Student: What is the target, and where does the binder sit on it?

Tutor: It is a PadR family transcriptional regulator from Bacillales, possibly just one domain. The site is mostly helical, with hydrophobic side chains interspersed with lysines and arginines.

Student: Here is the target sequence: MEFVILGLLLLRDLTQYEIKSILERKVSPFYSASLGSIQAALKKLESGGHADRQEVVQGGRRKLVYAISDEGKRHFLDWMKADVPP

And here is the starting binder, a nanobody: QVQLVESGGGLVQAGGSLRLSCAASGRTDDILSMGWFRQAPGKERDIVAAILLAGSGTYYADSVKGRFTISRDNAKNTVYLQMNSLKPEDTAVYYCNALEPDDSDDDDLVSWGQGTQVTVSS

Structure prediction before any mutation:
Amino acid sequence: MEFVILGLLLLRDLTQYEIKSILERKVSPFYSASLGSIQAALKKLESGGHADRQEVVQGGRRKLVYAISDEGKRHFLDWMKADVPP
Amino acid sequence: QVQLVESGGGLVQAGGSLRLSCAASGRTDDILSMGWFRQAPGKERDIVAAILLAGSGTYYADSVKGRFTISRDNAKNTVYLQMNSLKPEDTAVYYCNALEPDDSDDDDLVSWGQGTQVTVSS
């Protein structure tokens, strides 16, 4: 979960609801991305310094937007390179 | 299971252009993002560009910003890398990849193509 979320955050800053929407639109009928599991993964990424949470006010509403940190970018790319075929 | 096939590589003079293509086949409905990496001889494989397939979002390495453009064909599960103003330092094998949804095994989340050689002569 964490590395997939990092991969999405590399491409765009996202709310937890946007992450859920992306995963549910692209996932097989047997995969379920609960909001609770997404929140747990985001908490781990934030506490590990790999993602930052930002409060954004839009249309008078407050939103929590997650952005990948420089450390999170390196962590994701290192993970991607570890899966390189010979 | 996703299979990726790159095409469009070749030999080009500095200042020239190439367009790379990566066609995905198999279980393509689950692909979250696709991207391009490159590897020069004796170097690590490095990211070039990536694109979100579910919505909008792109990433470019600083060394290629303004020269390379990643795009996609929504109907064909194909991504393109338009490479303009090519330099000799862009010489590398270019690899396409695809990121798939999380499962219990992180090693199965990424698919790679075979690579296509790009050579830029001075």

Tutor: Numbering is sequential along each chain, with no antibody scheme. All structures here are predicted, and each outcome is a computed assessment of the interface rather than a measurement. Every round starts from the best design so far, the reference, and is compared with it.

Student: In round one, what does Leu32 to Phe in CDR1 do?

Tutor: Predicted binding is greatly reduced. Leucine nestles against the target's Leu8, Leu23 and Lys26, whereas the variant cannot be placed reliably. A rigid ring may be too bulky for that space.

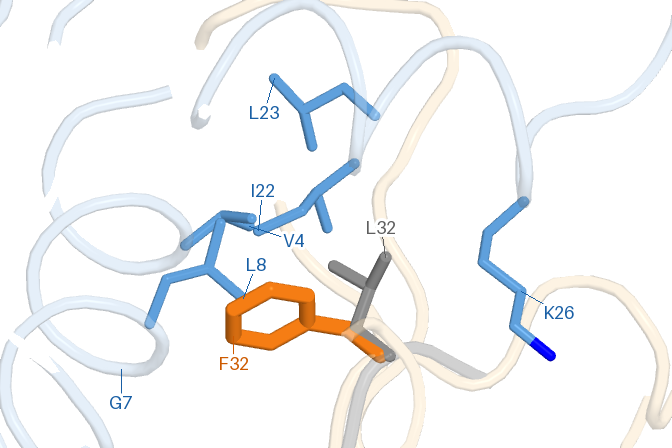
Leu32 to Phe overlaid on the reference pose, with the old side chain gray, the new one orange, and target residues including Leu8, Leu23 and Lys26 blue. Here and below, any dashes link polar atoms that lie close in one sampled model; the discussion ignores those that don't recur across predictions.

Student: What about Asp106 to Val in CDR3?

Tutor: It ranks far worse. Aspartate lies against the target's Trp79, and with valine the binding arrangement is uncertain. A hydrophobic group might seem suited to tryptophan, but this loop position may need charge or polarity.

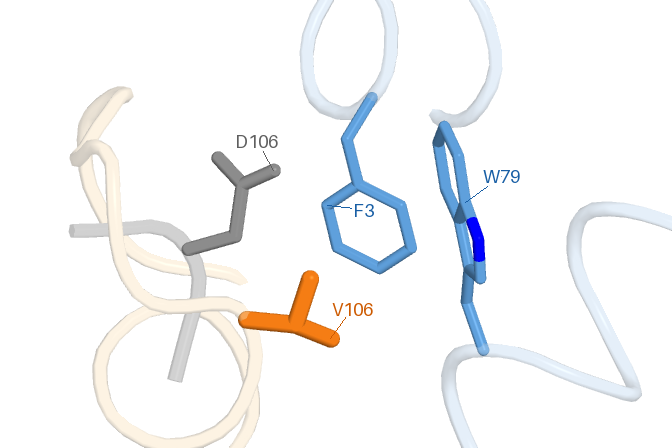
Asp106 to Val beside the target's Phe3 and Trp79.

Student: And Leu52 to Arg in CDR2, with Pro101 to Trp in CDR3?

Tutor: The modelled interaction gets much weaker. Leu52 contacts the target's Leu11 and Pro101 its Val27, but the variant has no dependable placement. Charge beside a leucine could be costly, as could tryptophan's bulk; the pair doesn't separate them.

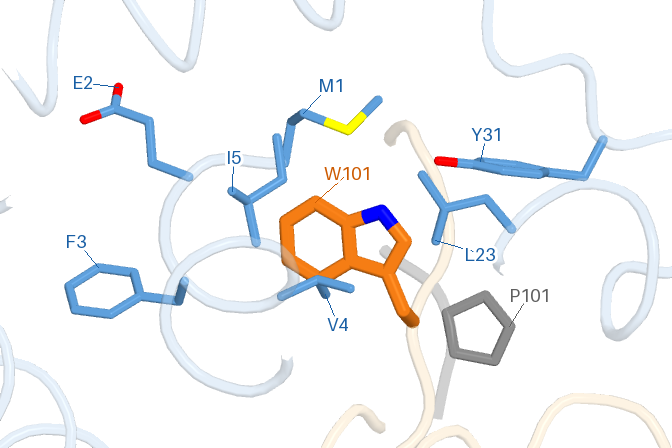
Pro101 to Trp overlaid on the reference pose, near the target's Val4, Leu23 and Tyr31.

Student: How does Gly57 to Ile in CDR2 fare?

Tutor: It is predicted to impair binding severely. Glycine only grazes the target's Leu11 and Arg12, and isoleucine leaves the complex poorly defined. Perhaps the loop needs a backbone shape that glycine adopts easily and a branched residue resists.

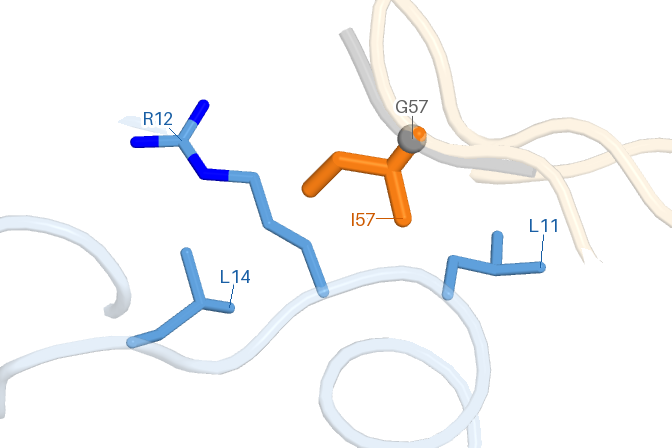
Gly57 to Ile overlaid on the reference pose, near the target's Leu11, Arg12 and Leu14.

Student: Round five combines Leu32 to Ile with Tyr59 to Asp in CDR2. What happens?

Tutor: Predicted binding drops sharply. Leu32's contacts with the target's Leu8, Leu23 and Lys26, and Tyr59's with its Leu10, give way to an uncertain arrangement. Altered branching or the exchange of a ring for a charge could be responsible.

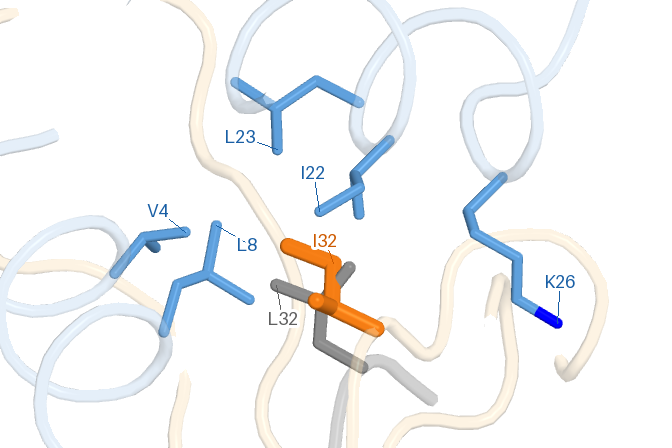
Leu32 to Ile among the target's Leu8, Leu23 and Lys26.

Student: What about Tyr59 to Trp alone?

Tutor: That ranks far worse. Tyrosine rests on the target's Leu10, while no trustworthy contacts emerge for tryptophan. Being aromatic is apparently insufficient, so ring size or the hydroxyl may matter.

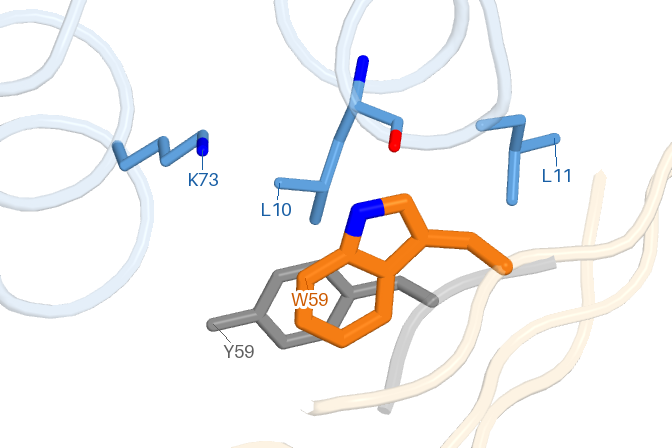
Tyr59 to Trp beside the target's Leu10, Leu11 and Lys73.

Student: And Thr58 to Met with Tyr59 to Leu, both in CDR2?

Tutor: The pair is predicted to bind much more weakly. In the reference, Thr58 makes a backbone-to-backbone hydrogen bond with the target's Leu11, next to Tyr59's contact; the variant's position is unresolved. Such a bond needs no particular side chain, though a replacement could shift the backbone.

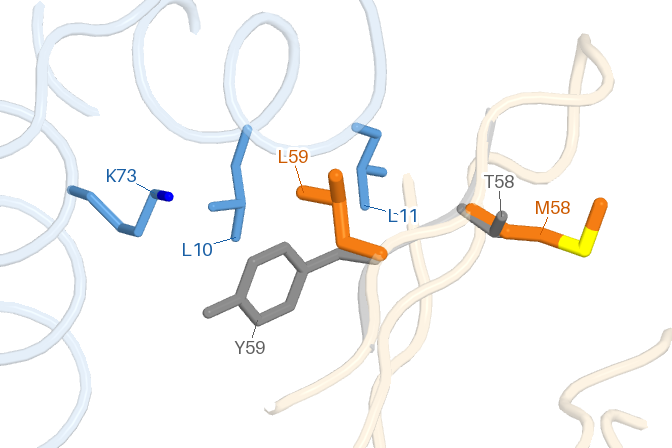
Thr58 to Met and Tyr59 to Leu overlaid on the reference pose, near the target's Leu10, Leu11 and Lys73.

Student: What does Tyr59 to Leu do by itself?

Tutor: Predicted binding is again greatly reduced, so this replacement suffices without Met58. With no reliable structure for the variant, we can only infer that leucine fails to reproduce tyrosine's fit against the target's Leu10.

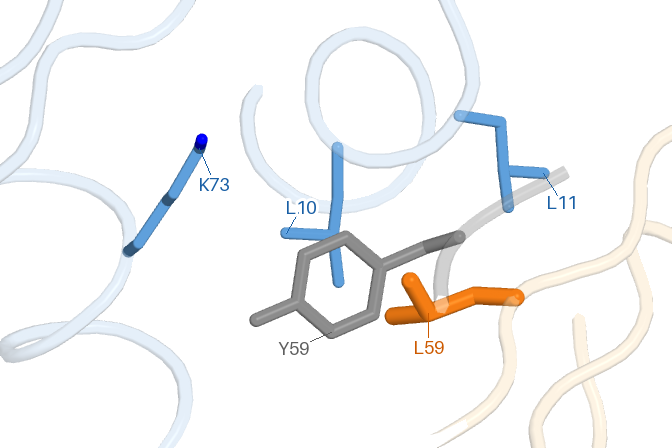
Tyr59 to Leu beside the target's Leu10, Leu11 and Lys73.

Student: How about Asp106 to Leu?

Tutor: The modelled interaction becomes far weaker. Aspartate's contact with the target's Trp79 gives way to an ill-defined complex. Valine and leucine behave alike, which suggests that losing aspartate matters more than the shape replacing it.

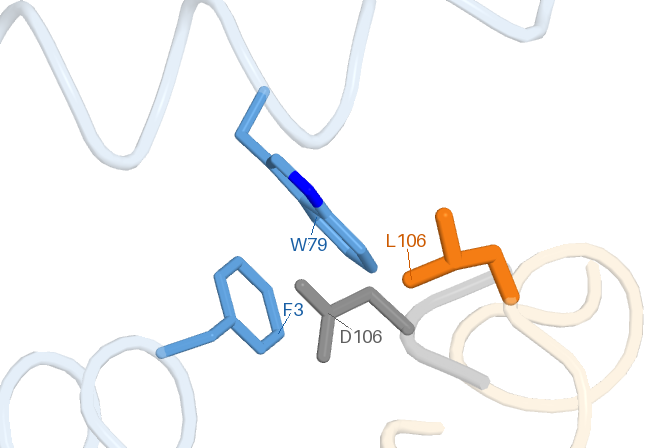
Asp106 to Leu beside the target's Phe3 and Trp79.

Student: Round ten is Leu99 to Val in CDR3. How does it rank?

Tutor: Far worse. Leucine sits against the target's Gly7, and the variant finds no convincing position. Glycine leaves a hollow on a helix surface, which valine may be too short to fill.

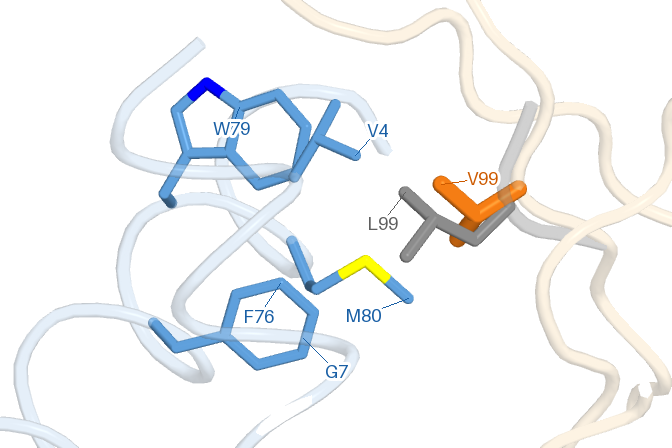
Leu99 to Val overlaid on the reference pose, near the target's Gly7, Phe76 and Trp79.

Student: And Leu52 to Val, with Leu109 to Met in CDR3?

Tutor: They are predicted to impair binding greatly. Leu52 meets the target's Leu11, and Leu109 its Val4 and Trp79; the new contacts cannot be read with confidence. Both replacements remain hydrophobic, so shape may be the issue at either position.

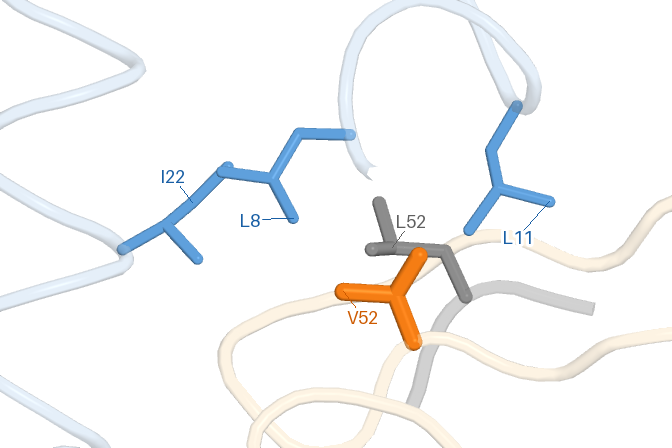
Leu52 to Val near the target's Leu8, Leu11 and Ile22.

Student: What does Leu53 to Trp in CDR2 do?

Tutor: Predicted binding is improved, and this design replaces the starting one as the reference. Leucine and tryptophan both merely brush the target's Lys26, so the contacts don't explain the gain.

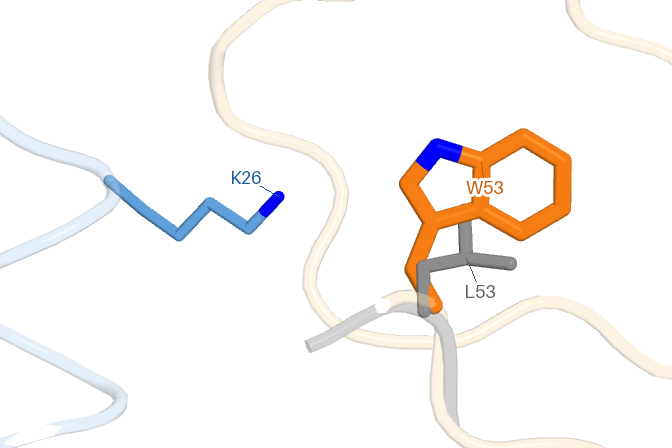
Leu53 to Trp beside the target's Lys26.

Student: What about Ala54 to Val in CDR2, with Leu109 to Ile?

Tutor: That ranks worse than the new reference. Ala54 lightly touches the target's Arg25 and Lys26, and valine settles against Arg25. However, Ile109 gives up leucine's contact with the target's Trp79 and finds no lasting substitute. That loss may outweigh the gain, though neither replacement is isolated.

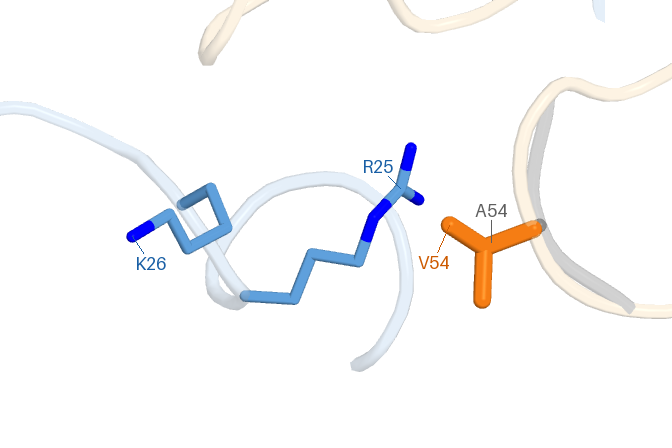
Ala54 to Val beside the target's Arg25 and Lys26.

Student: And Asp29 to Leu in CDR1?

Tutor: It is predicted to bind far more weakly. Aspartate skims the target's Lys26, whereas leucine has no consistent partner. The binder's Asp102 also loses its hydrogen bond to the backbone of the target's Met1. Lost charge attraction may contribute, but these changes hardly explain so large a drop.

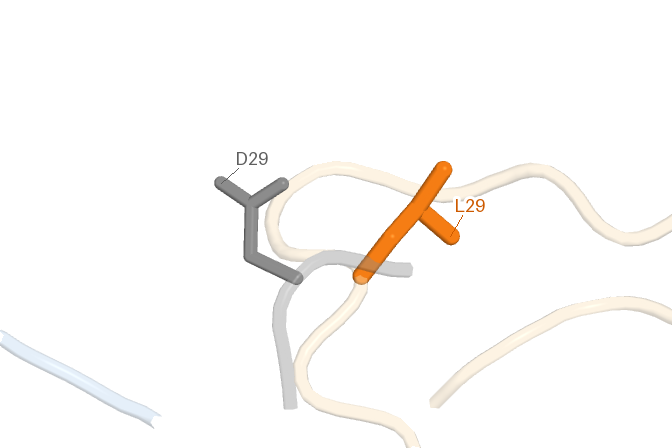
Asp29 to Leu, with no target residue close enough to be drawn.

Student: Round fifteen is Val110 to Tyr in CDR3. What follows?

Tutor: The modelled interaction gets weaker. Tyrosine keeps valine's contacts with the target's Trp79 and Met80 and adds Phe76. Elsewhere, the binder's Leu52 and Leu109 gain contacts with the target's Arg12 and Val4, respectively. But the binder's Phe37 and Leu99 lose theirs with the target's Leu77 and Trp79, and Asp102's hydrogen bond disappears. The larger ring may disturb the surrounding fit.

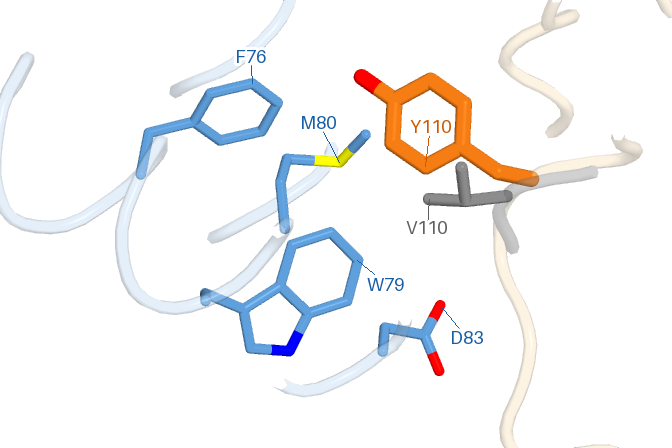
Val110 to Tyr among the target's Phe76, Trp79 and Met80.

Student: How about Ser56 to Asp with Tyr59 to Arg, both in CDR2?

Tutor: Predicted binding falls steeply. In this reference, Ser56 just reaches the target's Arg12, and Tyr59 lies against its Leu10 and Lys73. The variant has no credible placement. Arginine might repel that lysine, although Asp56 could also be responsible.

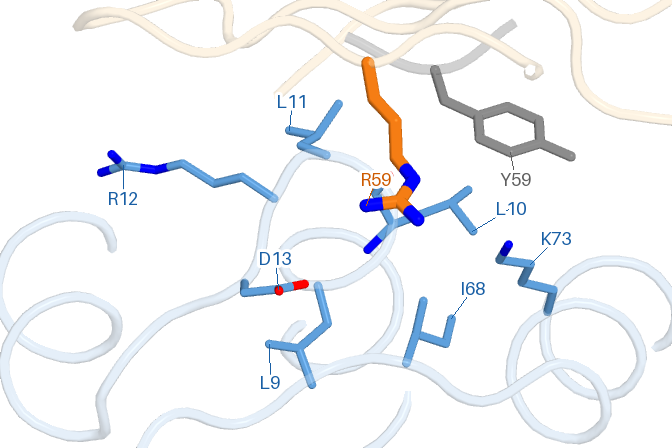
Tyr59 to Arg near the target's Leu10, Arg12 and Lys73.

Student: What does Pro101 to Phe do?

Tutor: It is predicted to improve binding, and joins Trp53 in the reference. Proline makes only glancing contact with the target's Val4 and Val27, while phenylalanine presses against its Val4, Leu23 and Tyr31. The binder's Asp103 also gains contact with that tyrosine, although Asp102 loses its hydrogen bond. Covering this hydrophobic patch plausibly outweighs the loss.

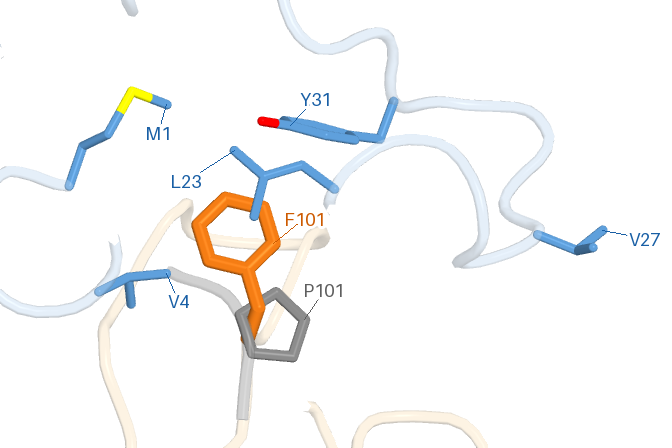
Pro101 to Phe among the target's Val4, Leu23, Val27 and Tyr31.

Student: And Ser33 to Ile in CDR1, with Asp108 to Glu in CDR3?

Tutor: The modelled interaction gets stronger, and both are carried forward. Serine scarcely reaches the target's Leu11, whereas isoleucine fits against its Gly7, Leu8 and Leu11. Asp108 has no stable partner, but the longer glutamate hydrogen-bonds to the backbone of the target's Met1 and Val4 and lies against its Val4 and Trp79. Exposed backbone amides near a helix start generally suit a carboxylate.

Elsewhere, the binder's Arg45 and Ser56 gain backbone hydrogen bonds to the target's Lys81 and Arg12, and Leu52 reaches the target's Ile22. The binder's Thr58 loses its hydrogen bond, while Phe101 and Trp112 lose contact with the target's Tyr31 and Met80. Neither replacement can be credited alone.

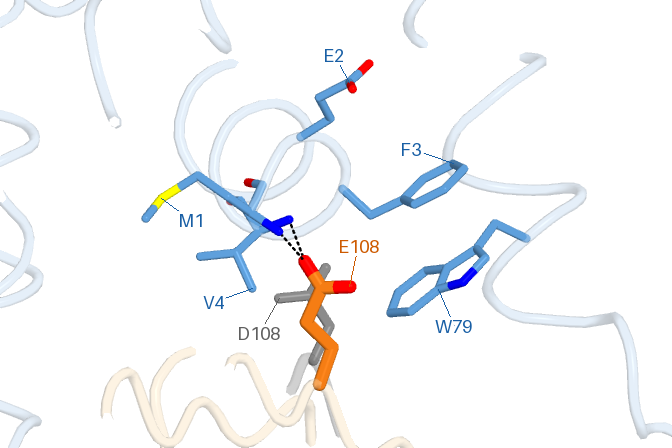
Asp108 to Glu near the target's Met1, Val4 and Trp79.

Student: What about Asp29 to Tyr, with Asp103 to Asn in CDR3?

Tutor: Predicted binding is essentially unchanged, so the reference stays. Tyr29 exchanges a faint contact with the target's Lys26 for packing against its Val27, Ser28 and Pro29. Asn103 keeps aspartate's contact with the target's Val27 and adds Tyr31. The binder's Glu108 also gains a hydrogen bond to the target's Glu2 backbone and contact with its Phe3. The extra contacts bring no clear benefit, perhaps because two negative charges are lost.

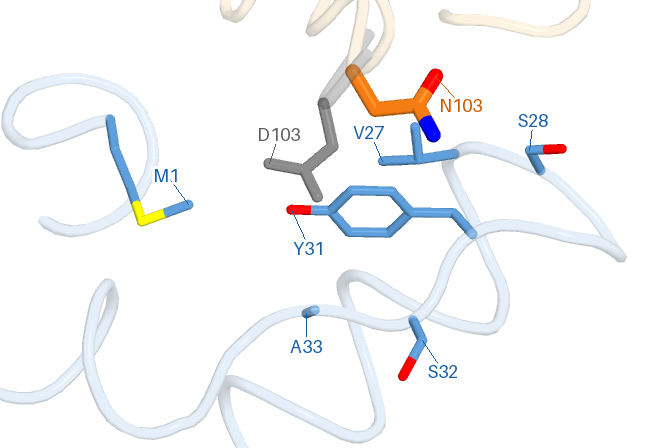
Asp103 to Asn near the target's Val27, Ser28 and Tyr31.

Student: Which design is best overall?

Tutor: The one combining Ser33 to Ile, Leu53 to Trp, Pro101 to Phe and Asp108 to Glu. It ranks far better than the start, and its predicted interface is moderately confident.

Its sequence is: QVQLVESGGGLVQAGGSLRLSCAASGRTDDILIMGWFRQAPGKERDIVAAILWAGSGTYYADSVKGRFTISRDNAKNTVYLQMNSLKPEDTAVYYCNALEFDDSDDDELVSWGQGTQVTVSS

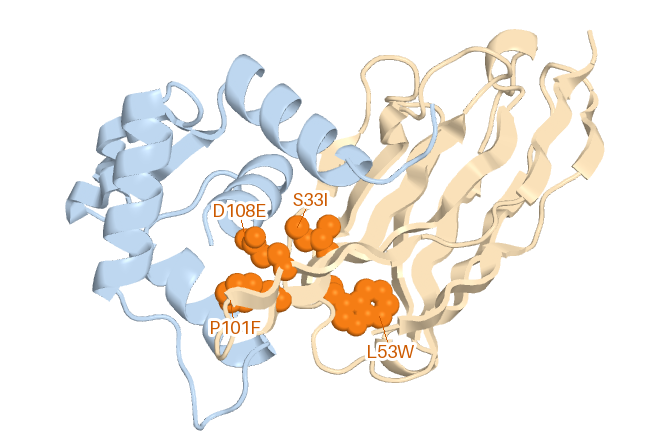
The whole final complex, with the target pale blue, the binder pale orange and side chains that differ from the start as orange spheres.

Student: So what does this target want from a binder?

Tutor: The predictions favor closely fitted hydrophobic side chains. The binder's Leu32, Ile33 and Leu52 cover the target's patch around Leu8, Leu11 and Leu23, and Phe101 extends that coverage to the target's Val4. The binder's Leu99 and Val110 meet the target helix bearing Phe76, Trp79 and Met80. Framework residues Phe37 and Ile47 cover the target's Leu77, and Trp112 its Val84. The binder's Trp53 is also favored, for unclear reasons.

Polar groups complete the modelled interface. The binder's Glu108 reaches the target's N-terminal backbone, Glu44 forms a salt bridge with the target's Lys81, and Tyr59 both rests on the target's Leu10 and hydrogen-bonds to its Lys73.

On the binder, the predictions favor keeping Tyr59 and Gly57. They disfavor phenylalanine at 32, tyrosine at 110, valine at 99, and aliphatic replacements for Asp29 or Asp106. Added bulk is favored only at some positions, and extra contacts alone do not ensure tighter predicted binding.